The surface this binder covers, on a GCN5-related N-acetyltransferase from Bacillota, runs from L6, P8 and R13 near the N-terminus, across a strand bearing H58 and F60, to a loop at F79. A stretch around P55 borders one side, and a helix carrying Y111 and S115 borders the other.

The target sequence is: MPKISLLPYTKERVHEFYKQYIYDPMIFSKDSDIKSYIYSKPLVDDYYENKVLDPTRHYFAICLDDKTIGEIQIKYIDFKKRCGTLSVALVNDSVKGHGYGTQAERLMIDYAFKSLGLLTLYADAVLRNRRSQHVLEKLGFLYTHEDDMLRYYVLHRY

The starting 64-residue minibinder is: MSKLKEKLLKKYQNDKELQKFLKKATSDFEAISYLAKFIIKKNSSFSTDSAIAFLEEFKEEEEK

The two are predicted to dock like this:
């Protein structure tokens, strides 16, 4: 049975992700906002240098065996409050609908609570993105509030 | 300076990049976060399970 693992998000894996990447239309609030993704080596190099290497962000590659199929991170880490925001993306539709995102998020939650010692994780999803909302709720995230674009969630370590 | 931060600064004295961030850390939590980031960066096969096991060793020492 193929197994999801979270491995270091090396420069090679960041490029592997973005070469396959297709925007999920559900990350846009409405269909008129939908745009196509175009791979750009300089932009991905910049993302690696400025986001992936940022010491206040913790990234992993989501790997199915040895192939990168997604990225996952804890961002906006507040060292005083010991909280952060969980974010995940899979490369395209070919790897969606198999529970891979849920498996990756569970592994990342374990890492966040057990290794980093975070007390609280936040997450959010676009209002029309019911799949993402159901995944968060299944993982135990509790609804907090909405704005005109996003539905917000919290998960406490206890 | 905490006992954990001093131990890490000595243990990783030859890693100039990690030294820079460890010196900035204002808590053991922040120091552990920087250590995790740098250890994972150095080994492309270092899974989250390996990171959890590795870092737990430092947390046990901190209990005292």
């Amino acid at each position: 049975m193929p197994k999801i693992s979270l491995l270091p998000y090396t420069k090679e894996r960041v490029h592997e992700f973005y070469k396959q990447y297709i925007y999920d239309p559900m990350i846009f609030s409405k269909d008129s906002d939908i745009k196509s993704y175009i791979y750009s080596k300089p932009l991905v190099d910049d993302y690696y240098e400025n986001k992936v290497l940022d010491p206040t962000r913790h990234y992993f590659a989501i790997c199915l065996d040895d192939k990168t199929i997604g990225e996952i991170q804890i961002k906006y880490i507040d060292f005083k409050k010991r909280c952060g925001t969980l974010s995940v993306a899979l490369v395209n539709d070919s790897v969606k609908g198999h529970g891979y995102g849920t498996q990756a998020e569970r592994l990342m939650i374990d890492y966040a609570f057990k290794s980093l010692g975070l007390l609280t994780l936040y997450a959010d999803a676009v209002l029309r993105n019911r799949r993402s909302q159901h995944v968060l709720e299944k993982l135990g995230f509790l609804y907090t509030h909405e704005d005109d674009m996003l539905r917000y969630y919290v998960l406490h370590r206890y | 300076m905490s006992k954990l931060k001093e131990k890490l600064l000595k243990k990783y004295q030859n890693d100039k990049e990690l030294q820079k961030f460890l010196k900035k850390a204002t808590s053991d939590f922040e120091a552990i976060s920087y250590l995790a980031k740098f250890i994972i960066k150095k080994n492309s096969s270092f899974s989250t399970d390996s990171a959890i096991a590795f870092l737990e060793e430092f947390k046990e020492e901190e209990e005292k």

All structures here are computed, and the effect of each sequence change is inferred from those predictions, with nothing measured. Each trial alters the template, meaning the best design so far. Substitutions always belong to the binder, which meets the target mainly through its third and fourth helices.

The first trial is S27N/F29Y. The binder's S27 sits in a loop with no steady target contact, while F29, in the third helix, rests against target F79, R82 and L116 to L118. The predicted interaction gains a great deal of strength, and the pair becomes the template. N27 hydrogen-bonds to the backbone of target F79, and Y29 hydrogen-bonds to target R82 while lying against it and G117. Either new bond could explain the gain.

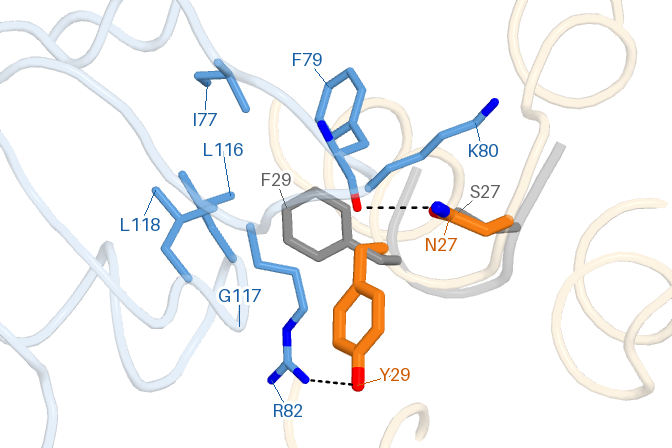
S27N/F29Y near target F79, R82 and G117, with old side chains in gray, new ones in orange and target residues in blue. Dashes in these pictures mark polar contacts in a single prediction; the discussion ignores those that don't recur across predictions.

S33L replaces a third-helix serine that touches target F79 and hydrogen-bonds to target H58 through both side chain and backbone. It is likely very detrimental to binding. The model cannot place the variant reliably, perhaps because leucine brings bulk and no hydroxyl to a snug polar site.

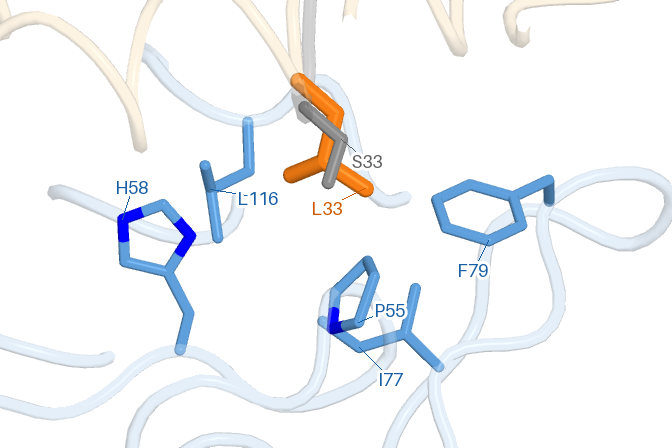
S33L with target H58 and F79.

Next door, I32N changes an isoleucine that only grazes target S115. Once it is introduced, the binder is predicted to be much weaker, with no dependable bound arrangement. So faint a contact hardly explains this. Asparagine may suit the helix, or the binder's own packing, less well.

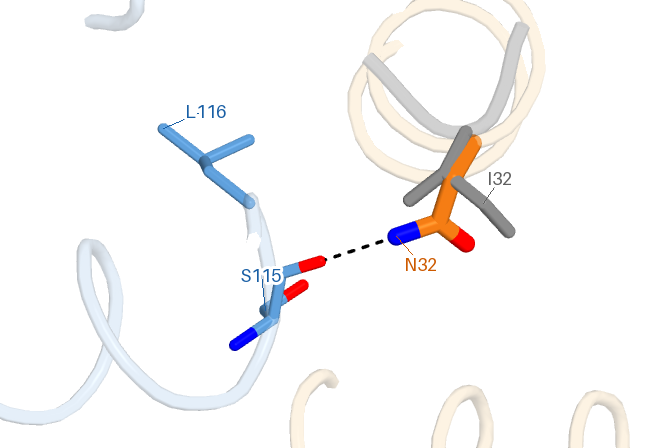
I32N beside target S115 and L116.

N27V removes the loop asparagine that bonds to the backbone of target F79. The modelled interaction loses much of its strength. Valine still touches F79, but its side chain cannot hydrogen-bond, which suggests that the polar link matters more than simple contact.

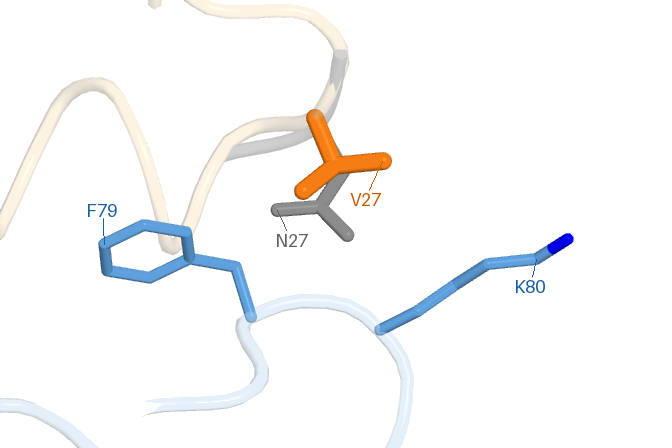
N27V next to target F79 and K80.

E30F puts an aromatic ring in place of a third-helix glutamate lying against target F79. The substitution is likely highly detrimental to binding, and the complex becomes uncertain. Pairing two phenylalanines sounds attractive, but a rigid ring may not fit where the flexible, charged chain does.

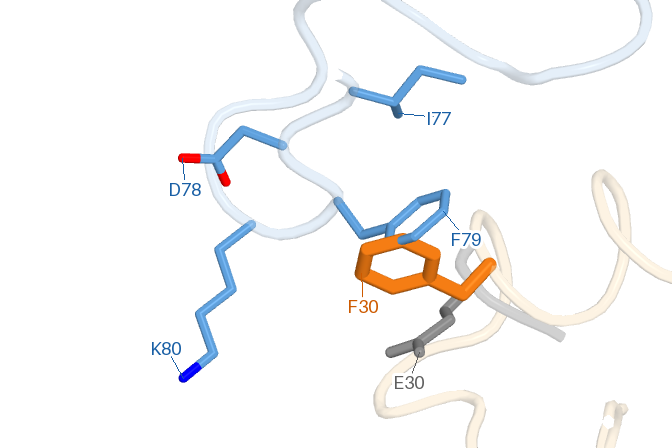
E30F laid onto the template's pose, near target F79 and K80.

S44L alters the loop between the third and fourth helices, where the serine's backbone hydrogen-bonds to target R13. The binder is predicted to be neither tighter nor weaker, and the template stays. Leucine loses that bond and merely brushes target P8, T10 and R13, so this edge of the interface seems tolerant.

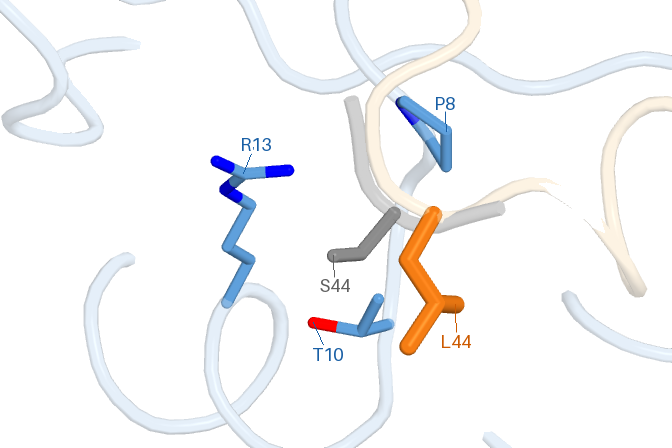
S44L with target P8, T10 and R13.

S33T returns to the serine that bonds to target H58 and touches F79, this time keeping a hydroxyl. The computed interaction loses strength sharply, and no trustworthy pose emerges. Threonine adds only a methyl group, so together with S33L this points to a site with very little room, though threonine's poorer fit to helices could contribute.

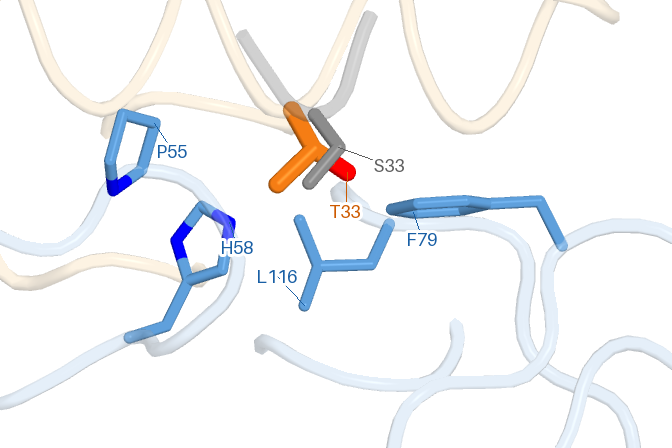
S33T laid onto the template's pose, by target H58 and F79.

Y29E/K37R changes two third-helix residues. Y29 bonds to target R82, while K37 hydrogen-bonds to the backbone of target V52, D54 and R57 and lies along L53, P55 and H58. The pair is likely very detrimental to binding, and the variant's placement is unresolved. Glutamate gives up the ring, and arginine's flat tip may fit poorly among carbonyls that surround lysine's compact amine. The two effects cannot be separated.

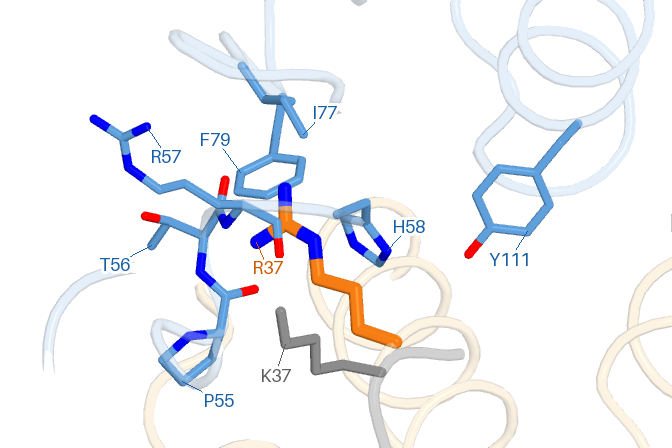
K37R from Y29E/K37R, laid onto the template's pose, near target P55, R57 and H58.

A36D adds a charge where a third-helix alanine lightly touches target H58, Y111 and L116. With it, the binder is expected to be far weaker, and the model finds no convincing way to dock it. A carboxylate among these largely nonpolar neighbors would probably shed water with little compensation.

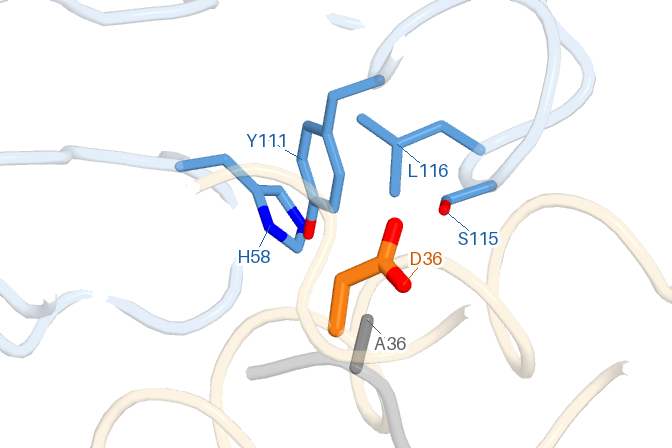
A36D laid onto the template's pose, among target H58, Y111 and L116.

I40V trims one carbon from a third-helix isoleucine nestled against target P8, F60 and Y111. The predicted interaction loses a great deal of strength. There is no reliable pose to inspect, but isoleucine's full reach may be needed to fill this hydrophobic patch.

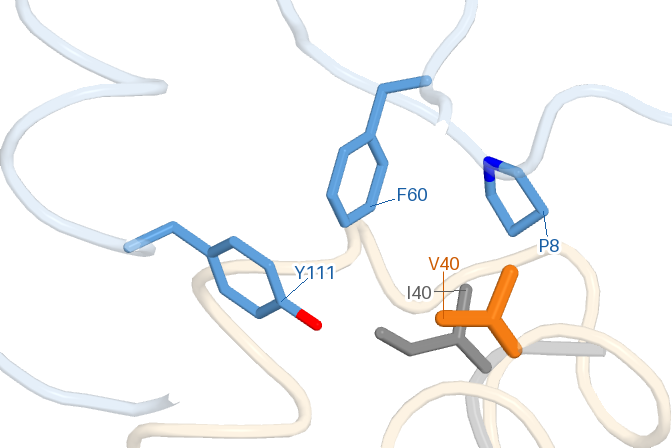
I40V laid onto the template's pose, facing target P8, F60 and Y111.

E30A/K37D shortens the glutamate resting on target F79 and reverses the charge of the lysine that bonds to the target backbone. This is likely strongly detrimental to binding, again leaving the complex uncertain. Aspartate cannot donate hydrogen bonds to carbonyls, and alanine offers F79 less surface, so either could be responsible.

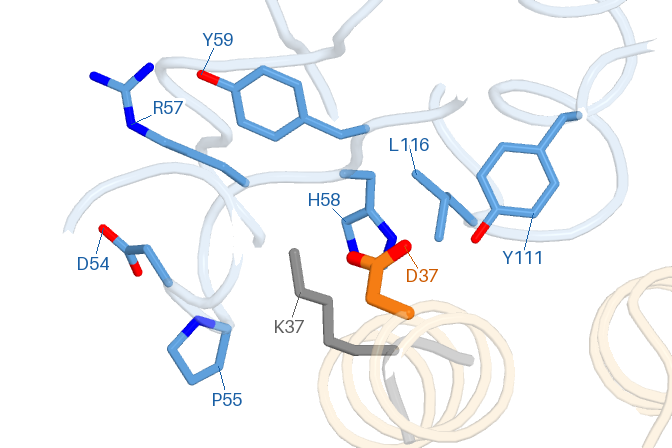
K37D from E30A/K37D, laid onto the template's pose, near target D54, P55 and R57.

T48A lies in the fourth helix, where threonine makes a backbone-to-backbone hydrogen bond with target L6 and sits against L6, F60 and Y111. Once it is introduced, the binder is predicted to be tighter, and T48A joins the template. Alanine keeps the same contacts, so they do not explain the gain. It may favor the helix, or avoid burying a hydroxyl against a nonpolar surface.

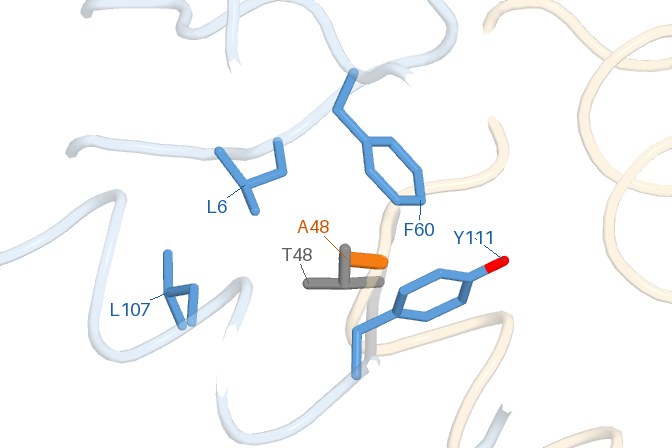
T48A with target L6, F60 and Y111.

A36L enlarges the alanine that skims target H58, Y111 and L116. The modelled interaction gains strength, and the substitution is carried forward. Leucine presses against target Y111 and S115, while the binder's I40 and I52 lose their contacts with Y111. It seems to fill spare space with a nonpolar group, where aspartate offered a charge.

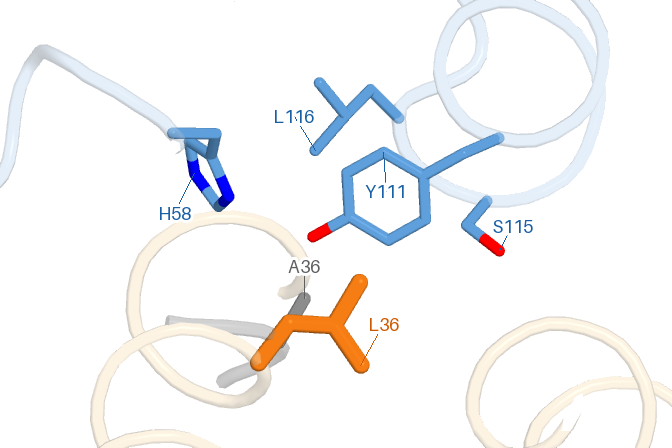
A36L among target H58, Y111, S115 and L116.

I32N/F54L combines a change at the isoleucine grazing target S115 with one at a fourth-helix phenylalanine that has no steady target contact. It is likely very detrimental to binding. Yet N32 now hydrogen-bonds to the backbone of target S115, the binder's A51 gains a backbone bond to the same residue, and L54 stays off the target. The cost may lie within the binder's fold.

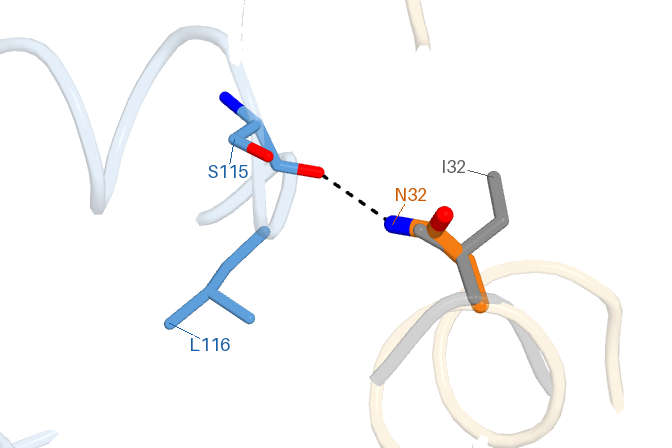
I32N from I32N/F54L, beside target S115 and L116.

I32N/I40G makes the same change near target S115 and also strips the side chain that covers target P8 and F60. The binder is expected to become much weaker. N32 again bonds to the S115 backbone, but G40 scarcely reaches P8 and leaves F60. A gap there would agree with I40V, although this trial cannot apportion the loss.

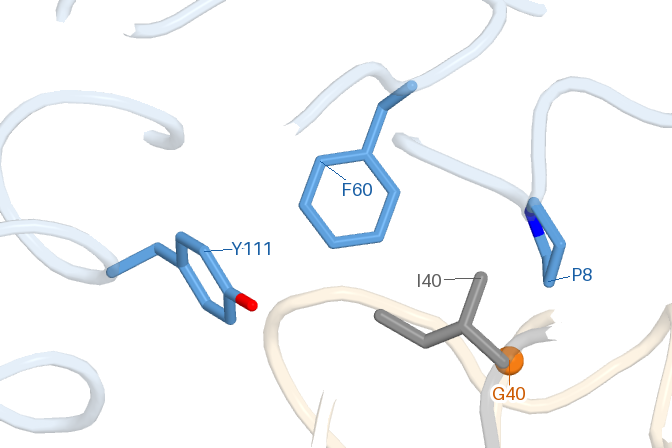
I40G from I32N/I40G, facing target P8, F60 and Y111.

I32N is then tried alone on the current template, where the isoleucine still only brushes target S115. The predicted interaction loses strength, though less than with either pair, suggesting that F54L and I40G each add a penalty. The bonds from N32 and A51 to target S115 appear, and the binder's I52 regains target Y111. These extra contacts apparently cannot repay what isoleucine does for the binder's structure.

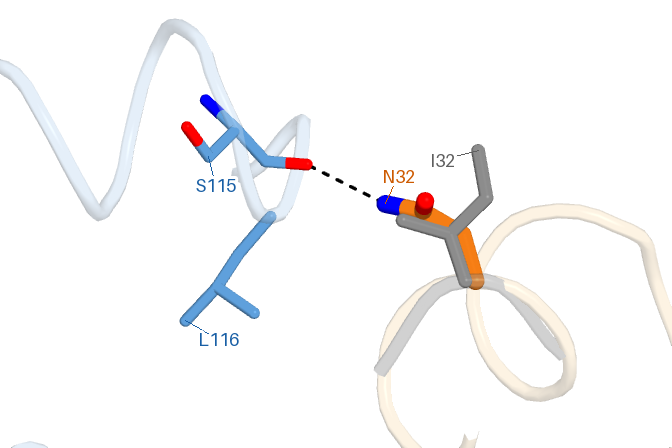
I32N alone, with target S115 and L116.

K41E reverses the charge of a third-helix lysine lying against target L53. It is likely detrimental to binding. Glutamate keeps that contact, so the cause is unclear. One possibility is that negative charge is unwelcome near target D54.

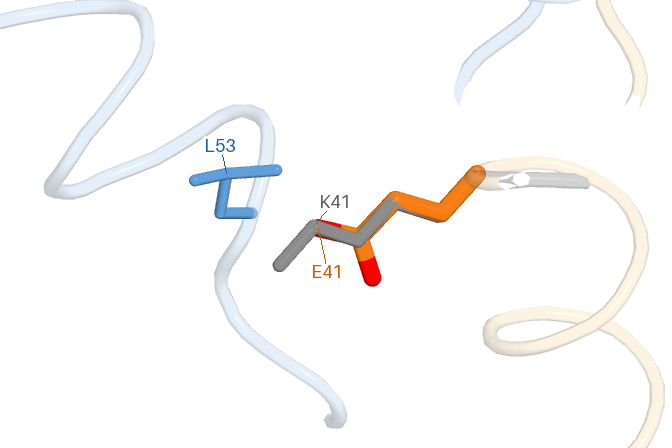
K41E against target L53.

L36F puts a ring in place of the leucine that meets target Y111 and S115. Once it is introduced, the binder is predicted to be weaker. Phenylalanine keeps S115 but loses Y111, and the binder's F21 comes away from target P55. The ring may be too bulky, nudging the binder out of position.

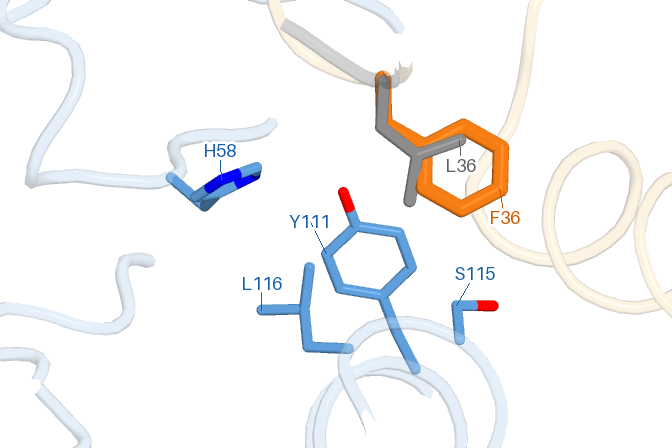
L36F among target H58, Y111, S115 and L116.

The best design overall carries S27N/F29Y/A36L/T48A. Its interface is modelled with confidence, and it is predicted to bind far better than the starting design.

Its sequence is: MSKLKEKLLKKYQNDKELQKFLKKATNDYEAISYLLKFIIKKNSSFSADSAIAFLEEFKEEEEK

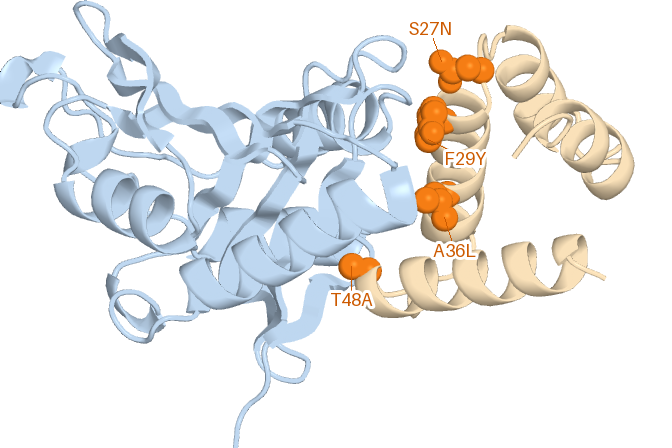
The final complex, with the target in pale blue, the binder in pale orange and side chains that differ from the start as orange spheres.

For this target, the predictions favor a binder whose third helix combines precise polar contacts with closely fitted nonpolar ones. They prefer asparagine at binder position 27 for the backbone of target F79, glutamate at 30 beside the F79 ring, and a small serine at 33 for target H58. Tyrosine at 29 bonds to target R82, and lysine at 37 to the target backbone at V52, D54 and R57, though neither position was changed alone.

On the hydrophobic patch formed by target L6, P8, F60 and Y111, size appears decisive: the models favor leucine at binder position 36, isoleucine at 40 and alanine at 48. They argue against extra bulk at 33, a ring at 30 or 36, a shorter side chain at 40, and negative charge at 36 or 41, while position 44 tolerates leucine. They also favor keeping the binder's I32, and probably F54, even though these have little or no contact with the target.